# A minibinder against a bacterial AhpC/TSA-type domain: the interface, residue by residue

## The target and its site

The target is a bacterial alkyl hydroperoxide reductase subunit C/thiol-specific antioxidant domain-containing protein, a member of a family best known for reducing peroxides.

Target sequence: MRYWRVPSPITSLVLFAIAQLWGACGTTKAQAPTLRPASTSRLELTVSRLGGGTLALGALRKQVVVLTLFTTWSLRAQAETSRFNQIAARYAGKGVVVVGVALQRRGRALVKTYVDFVGLRFPVGIADPEDLRLVGALGLTKRVPRTLLYDQRGHLRQDHSAGQTDFPRLIEGIGKLLRSGAPPLVQRRSP

The site combines two target helices, one contributing L75 to Q78 and the other R108 to V118, with loop residues T72 to S74 and R106 to G107. It offers greasy and aromatic side chains (W73, L75, L110, Y114, F117, V118) beside basic ones (R76, R106, R108).

The binder is a 63-residue minibinder. Its second helix and second strand supplied most of the starting contacts.

Starting design: MEKEWPKMTEEEAKKRLDELGLKNPFSREIYLAYAKVAREKGWPARLYKEDGDIILEPEEVED

Modelled complex:
């Protein structure tokens, strides 16, 4: 005999309470850290600089590095540019650098047009997405834009590789790195 | 056969962007600026849609 019962308010409350207990059990800070564990390798990469010369990303030690990988034709990357300009301005002189890298083998003068037209306010490099040194340093970039957050020692702490940047998580990560990298306060002066 | 992006008139370029569904004025201006630079430099390029992006891909022309 098949029997269907309409869910009672009591049954709905029990299911709701179980879901809330699961949520409460997962509310501790240690359950979902903003920062991944420090990578085993450190950022070591030199790319061509827009306008000539090079950008040595390994020379950015002692600073938090926000590395944004883009192409000049990605609508999603185009939509993120004002946010990276704001981050560069917000943390200017505060131990954070934003660096952009256009992942394109050709059309380098189109990169300059993009930078000038959009008004990017941070250093921009250019790299071939299949360059073995780039792939060795960053892994293969499957989707653009991709944003990487490196700590002051050059270890990767966030990788936004799903085709858009989670800006709230990025900002929280920057803040945490700045607090953890601050020099220790003067030792307590106890007589 | 699609006309290469930098060989389009401004009106043809705007029509192409409409066909690709690009409404955002900021992004439209970026692609129009590209067309101007590519024409001045002789860089052929193709404009097409892929995975929600509108791609302007420069090509080398062997002449």
């Amino acid at each position: 005999m098949r029997y269907w019962r309409v869910p009672s308010p009591i049954t709905s409350l029990v299911l709701f309470a179980i879901a809330q207990l699961w949520g409460a059990c997962g509310t501790t800070k240690a359950q979902a850290p903003t920062l991944r564990p420090a990578s085993t390798s450190r950022l070591e990469l030199t790319v061509s600089r827009l306008g000539g010369g090079t950008l040595a990303l390994g020379a950015l030690r002692k600073q938090v590095v926000v590395l944004t990988l883009f192409t000049t034709w990605s609508l999603r990357a185009q939509a993120e540019t004002s946010r990276f300009n704001q981050i560069a301005a917000r943390y200017a002189g505060k131990g954070v650098v934003v660096v952009g890298v256009a992942l394109q083998r050709r059309g380098r003068a189109l990169v300059k047009t993009y930078v000038d037209f959009v008004g990017l306010r941070f250093p921009v490099g250019i790299a071939d997405p299949e360059d073995l040194r780039l792939v060795g340093a960053l892994g293969l970039t499957k989707r653009v834009p991709r944003t990487l957050l490196y700590d002051q020692r050059g270890h990767l702490r966030q990788d936004h590789s799903a085709g858009q940047t989670d800006f709230p998580r990025l900002i929280e990560g920057i803040g945490k790195l700045l607090r953890s990298g601050a020099p220790p306060l003067v030792q307590r002066r106890s007589p | 056969m699609e006309k290469e992006w930098p060989k389009m008139t401004e009106e043809e370029a705007k029509k192409r962007l409409d066909e690709l569904g690009l409404k955002n004025p900021f992004s439209r201006e970026i692609y129009l600026a590209y067309a101007k630079v590519a024409r001045e430099k002789g860089w052929p390029a193709r404009l097409y849609k892929e995975d929600g992006d509108i791609i302007l891909e420069p090509e080398e022309v062997e002449d």

Nothing described here was made or tested in a lab: the structures are computed, and every binding effect is a prediction.

## The binder's second helix and the strand at D53

The first design carried A33I/Y34W. It was predicted to bind far worse, so the parent sequence stayed as it was. In the parent, A33 sat against target F117, while the Y34 side chain hydrogen-bonded to the backbone of target T72 and lay against T72, L110, T113 and Y114. With both substitutions in place, the model could no longer dock the binder confidently. Both new side chains are bulkier, so crowding is a plausible reason, but the pair can't be separated.

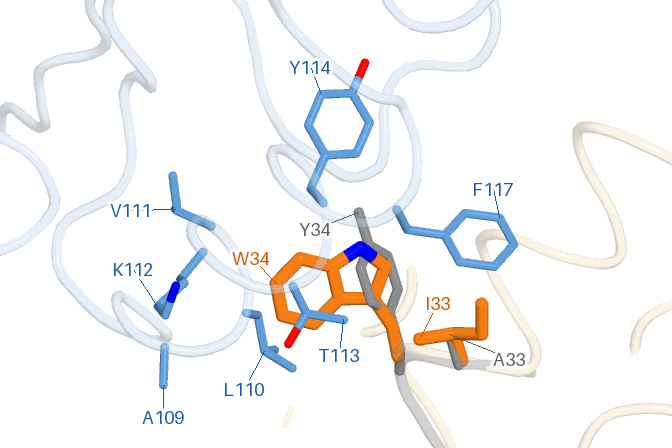
Close-up of A33I/Y34W near target L110, T113, Y114 and F117, with the old side chains in gray, the new ones in orange and the target's residues in blue. Only one of the repeated predictions is pictured each time, with dashes for its possible hydrogen bonds; the description keeps to bonds found in a majority of the models.

Next came D53T, on the binder's second strand. Predicted affinity decreased sharply, and the substitution was dropped. D53 had touched target S74 and used its side chain to hydrogen-bond to the backbone of L75. The threonine version had no reliable pose. Threonine can still hydrogen-bond but has no negative charge, which may be what was missed.

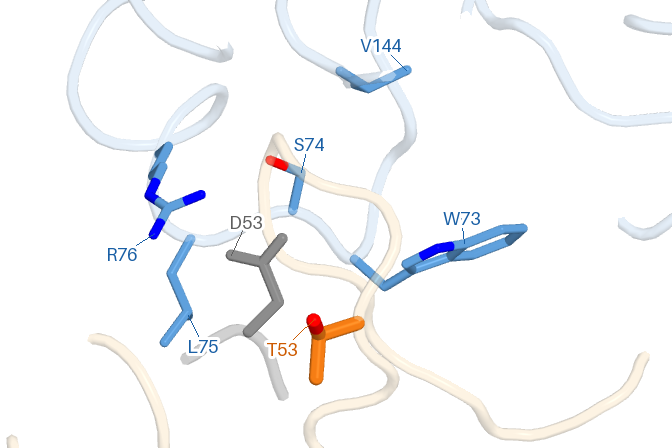
Close-up of D53T, laid onto the earlier pose, near target W73, S74, L75 and R76.

The third design, I30V, returned to the helix. The modelled interaction became far weaker, and I30 was kept. That isoleucine had rested against target Q78, Y114, F117 and V118, a largely greasy patch. Valine is just as nonpolar but smaller, so the likely problem was lost bulk, although no dependable pose remained to confirm it.

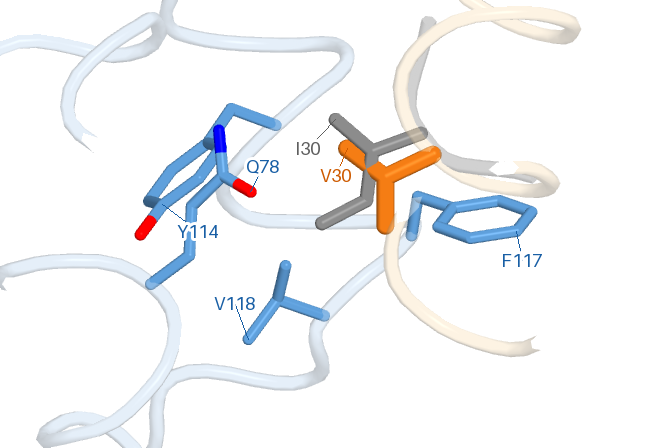
Close-up of I30V, laid onto the earlier pose, near target Q78, Y114, F117 and V118.

I30F/I54V then went larger at position 30 and smaller at position 54, where the strand's I54 met target L75. This design was also predicted to bind far worse and was set aside. Its placement on the target became uncertain, and the contacts can't say which substitution was responsible.

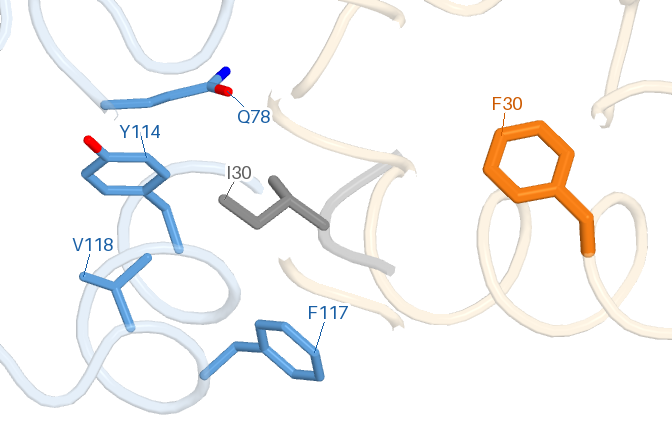
Close-up of I30F, laid onto the earlier pose, near target Q78, Y114, F117 and V118.

Y34R/D53P changed one residue on each element. Predicted affinity fell by a large margin, and the parent sequence was retained. Proline's side chain cannot form the hydrogen bond D53 made to the L75 backbone, and arginine put a positive charge where Y34 had met T72, L110, T113 and Y114. Either could have hurt; the model gave no trustworthy pose to decide between them.

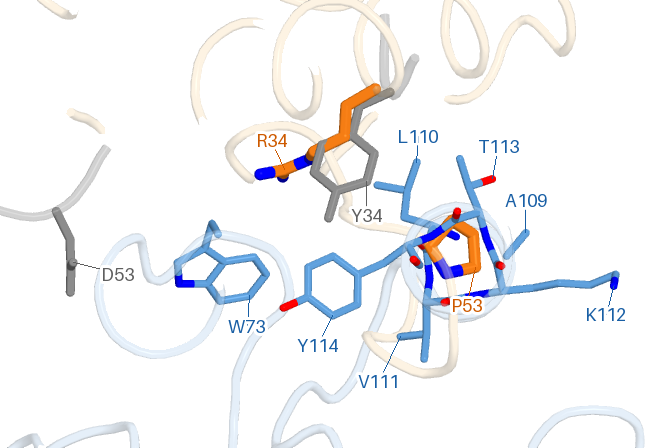
Close-up of Y34R/D53P, laid onto the earlier pose, near target W73, L110, T113 and Y114.

## Y31, V37 and I30 along the helix

Y31E was tried alone. It was predicted to bind far worse and went no further. Y31 had done several jobs: its side chain hydrogen-bonded to the backbone of target W73 and to Q78, and it lay against L75. Glutamate loses the aromatic ring and adds a negative charge, a poor match for a leucine. Again, the docked arrangement was lost.

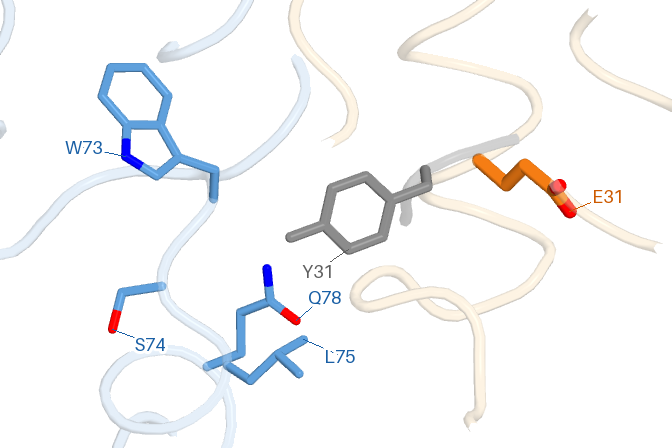
Close-up of Y31E, laid onto the earlier pose, near target W73, S74, L75 and Q78.

V37I, one turn beyond Y34, left predicted affinity about where it was, and it was not carried forward. V37 had touched target L110 and T113; I37 kept only T113, while binder D63 picked up a contact with R108. Both side chains are nonpolar and similar in size, which fits the small effect.

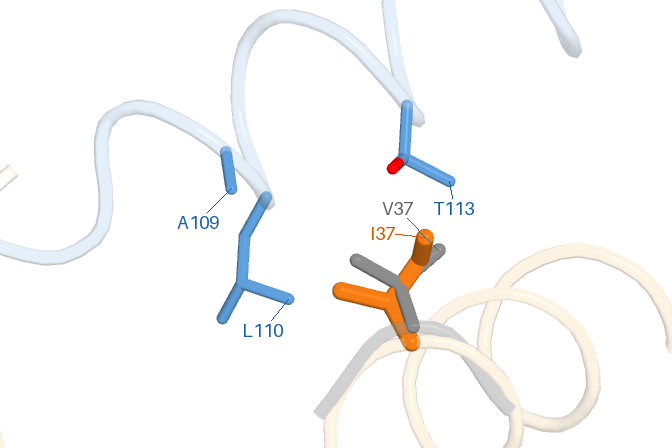
Close-up of V37I near target A109, L110 and T113.

I30F/I54F put phenylalanine at both positions. The modelled interaction was again far weaker, and the parent sequence didn't change. I30 had covered Q78, Y114, F117 and V118, and I54 had covered L75, but the new version had no settled pose. I30F had now failed beside either a smaller or a larger residue at 54, which casts doubt on it without isolating it.

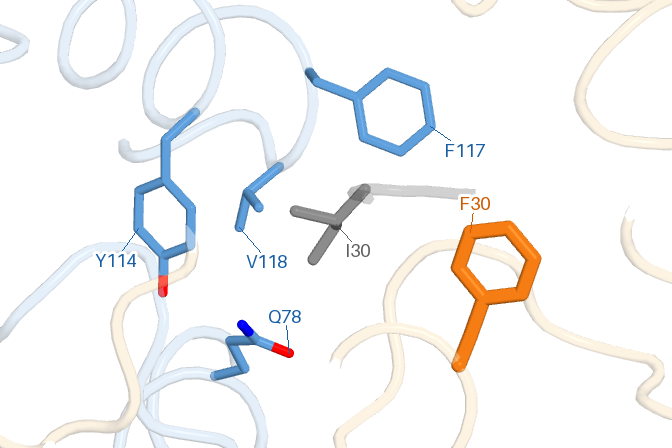
Close-up of I30F, laid onto the earlier pose, near target Q78, Y114, F117 and V118.

## The strand end near R106

E57V replaced an acidic residue late in the second strand. Predicted affinity increased, and this design became the parent sequence. E57 had made no steady contact with the target, whereas V57 lay against R106. Binder W43 lost its contact with L110 in exchange. The likely gain is that valine could rest on the arginine's carbon chain, while the glutamate's charge had not been put to use.

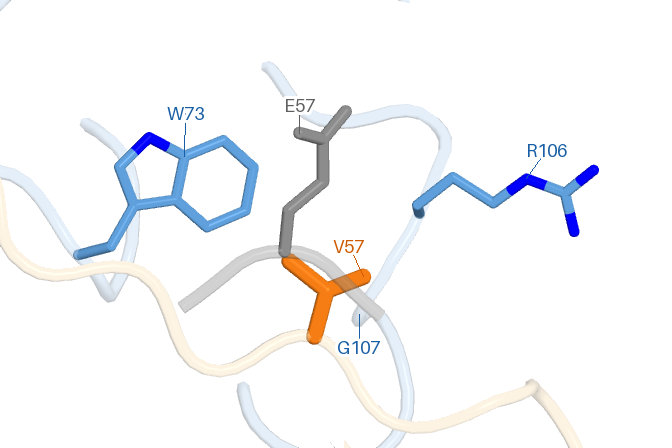
Close-up of E57V near target W73, R106 and G107.

E29F/V57E came next, made on that new parent. It was predicted to bind far worse and was rejected. Because V57E restored the original residue, this was simply the starting design plus E29F. The starting design had docked confidently, so the loss of a credible pose traces to E29F. E29 had touched target F117, and the contacts don't explain why phenylalanine failed there.

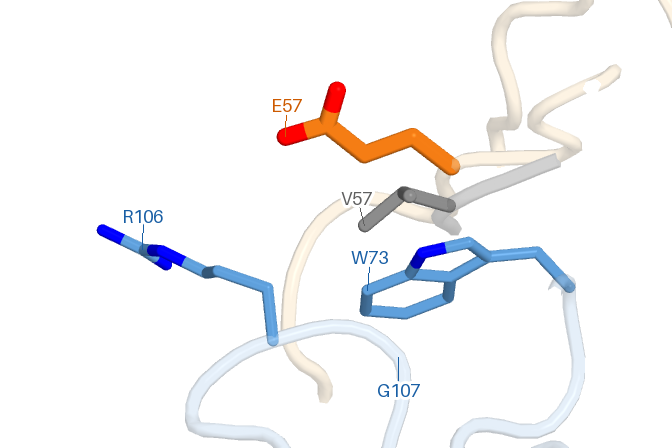
Close-up of V57E, laid onto the earlier pose, near target W73, R106 and G107.

## Y34 and the strand residues facing W73 and L110

Y34K tested the central tyrosine by itself. Predicted affinity dropped heavily, so Y34 stayed. In the parent it still hydrogen-bonded to the T72 backbone and lay against L110, T113 and Y114. Lysine is long enough to reach but has no ring and carries a positive charge, which probably suits that mostly uncharged pocket badly. No firm pose survived.

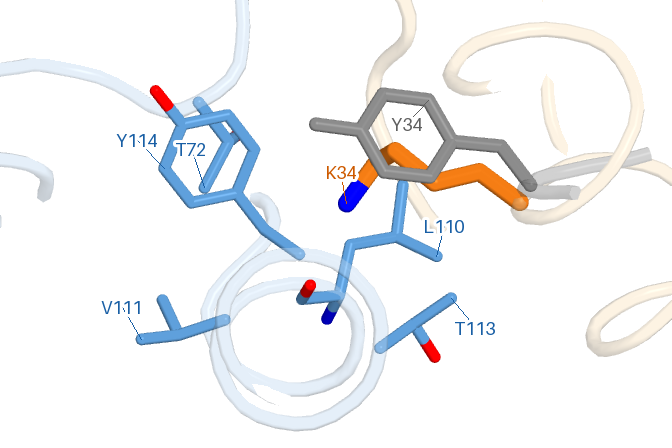
Close-up of Y34K, laid onto the earlier pose, near target T72, L110, T113 and Y114.

I55F/L56F enlarged two neighbouring strand residues. This design was predicted to bind better and became the parent sequence. The contact partners didn't change: position 55 still met target W73, and position 56 still met L110. Larger aromatic side chains probably covered more of those nonpolar surfaces, though the two were never tested apart.

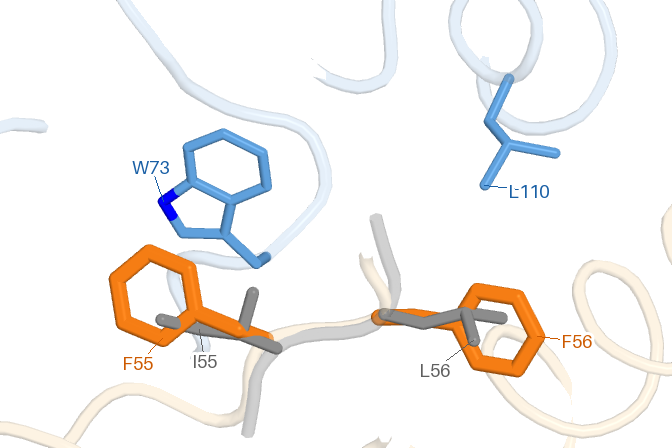
Close-up of I55F/L56F near target W73 and L110.

Y34S went back to the tyrosine. The modelled interaction weakened greatly, and the substitution was discarded. Serine is polar but tiny, so it could hardly replace the ring that had touched T72, L110, T113 and Y114. The binder's position was once more unresolved.

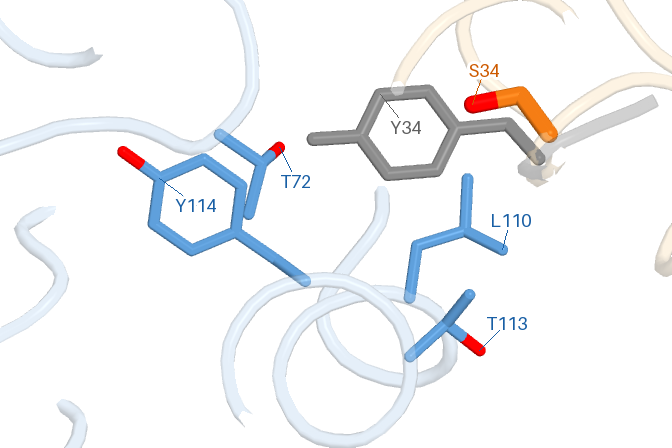
Close-up of Y34S, laid onto the earlier pose, near target T72, L110, T113 and Y114.

## Position 57 opposite R106

L32A/V57E brought glutamate back at 57 together with a change at a helix residue that didn't touch the target. Predicted affinity was essentially unchanged, and the parent sequence was kept. E57 now touched R106 and formed a salt bridge with it, the opposite charges apparently making up for the lost valine. Position 32 had no steady target contact before or after.

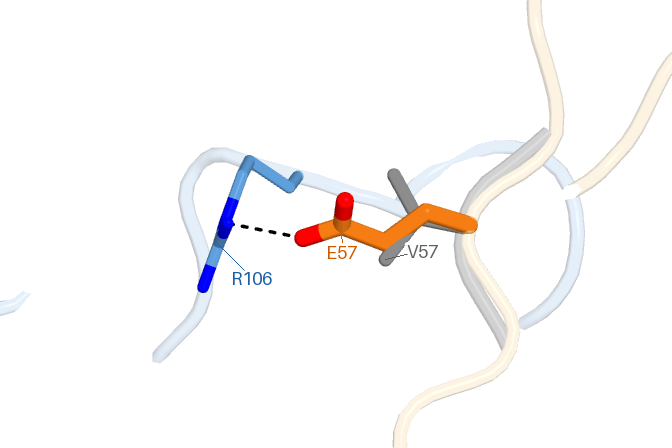
Close-up of V57E, with the old binder laid onto the new pose, near target R106.

V57E alone was the natural comparison. It was predicted to bind worse, and V57 stayed. Here the glutamate only grazed R106 and formed no salt bridge, although binder F26 gained a contact with F117. Acidity at 57 seems to help only when the pairing forms. Why it formed alongside L32A but not here isn't clear from the contacts.

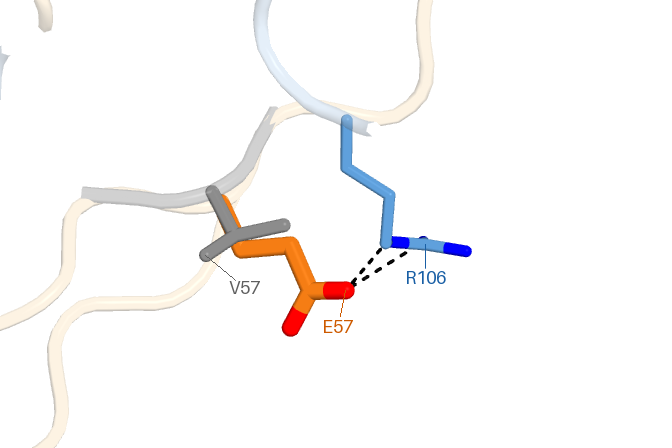
Close-up of V57E near target R106.

## The helix face toward F117 and V118

F26L sat at the start of the helix. Predicted affinity decreased, and F26 was kept. The phenylalanine had met target V118; leucine made only a marginal contact with F117. I30 also lost Q78 and V118, and Y31 lost its hydrogen bond to Q78. D53 gained hydrogen bonds to S74 and the R76 backbone, evidently not enough to compensate. The smaller, non-aromatic side chain probably filled this spot less well.

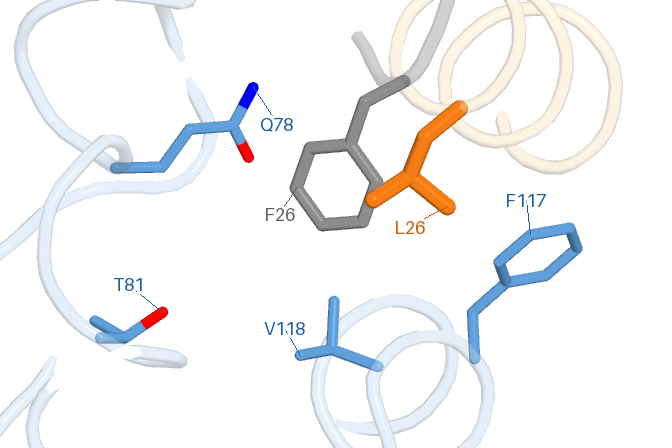
Close-up of F26L near target Q78, F117 and V118.

E29Y/I54F followed. It was predicted to bind far worse and was not adopted, even though the binder still docked. Y29 kept the contact with F117 and F54 kept L75, but position 54 lost its backbone-to-backbone hydrogen bond with W73. I30 let go of V118 and A33 of F117, while F26 gained F117. Those losses may account for the drop, but blame can't be divided between the substitutions.

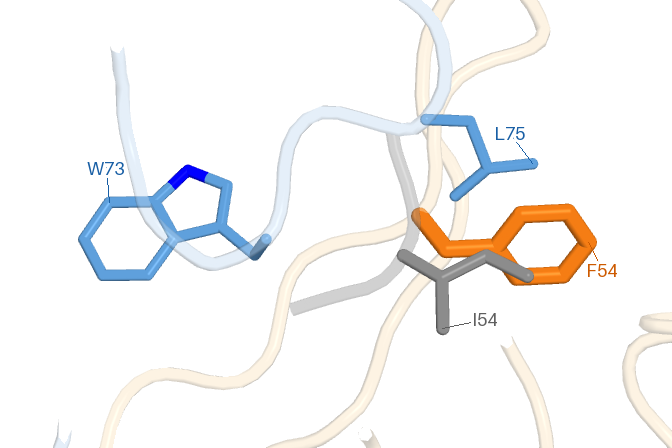
Close-up of I54F near target W73 and L75.

E29M/I30L changed the same stretch of helix. The modelled interaction got stronger, and the pair entered the parent sequence. M29 kept F117, and L30 kept Y114 and F117 but gave up Q78 and V118. F26 gained F117, S27 exchanged its Q78 hydrogen bond for a contact with L75, and Y31 now hydrogen-bonded to the L75 backbone instead of to W73 and Q78. Replacing a charge with a nonpolar side chain beside F117 is a sensible reason, but the two effects weren't separated.

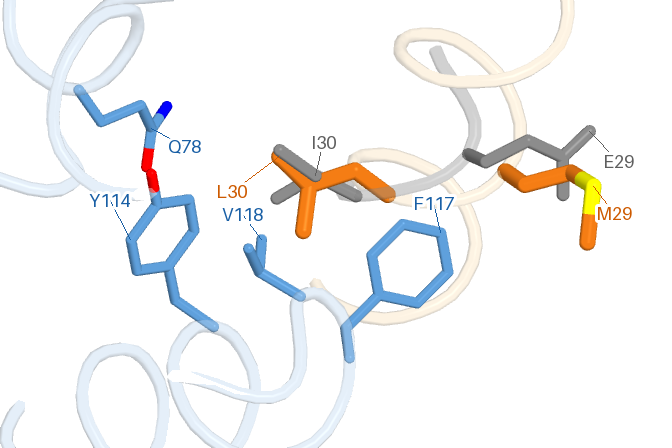
Close-up of E29M/I30L near target Q78, Y114, F117 and V118.

## The finished complex

That last design was the overall best, predicted to bind far better than the starting one. It combined E29M, I30L, I55F, L56F and E57V.

Final design: MEKEWPKMTEEEAKKRLDELGLKNPFSRMLYLAYAKVAREKGWPARLYKEDGDIFFVPEEVED

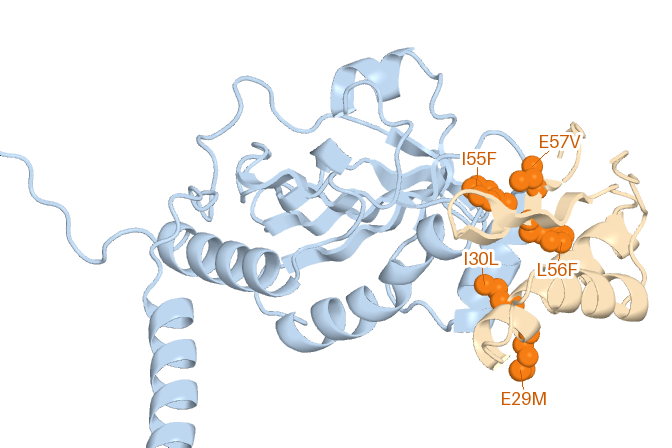
The whole final complex, with the target in pale blue, the binder in pale orange and the side chains that differ from the start as orange spheres.

## What this target wants from a binder

The predictions favor a helix with a nonpolar, partly aromatic face. Y34 looked the most demanding: lysine and serine each failed alone, and tryptophan and arginine failed in pairs. In the final model it touched T72, Q78, L110, T113 and Y114. Y31 should stay aromatic rather than acidic, and F26 outperformed leucine against F117 and V118. Position 30 wants a mid-sized greasy residue: valine was too little, phenylalanine failed in two pairs, and leucine worked alongside E29M. At 29, methionine was favored in that same pair, while phenylalanine failed and tyrosine fared badly in combination. Position 37 accepted either valine or isoleucine.

On the strand, D53 is worth keeping for its side-chain hydrogen bonds, which in the final model reached S74 and the backbones of L75 and R76. I54 is best left alone, though its replacements were only tried in pairs. Phenylalanines at 55 and 56 were favored together. At 57, valine was the safer choice; glutamate matched it only in the design where it paired with R106.

What to avoid, then, is charge in the Y34 pocket, acid at 31, and the assumption that a bigger aromatic always helps: it was favored at 55 and 56 but not at 29.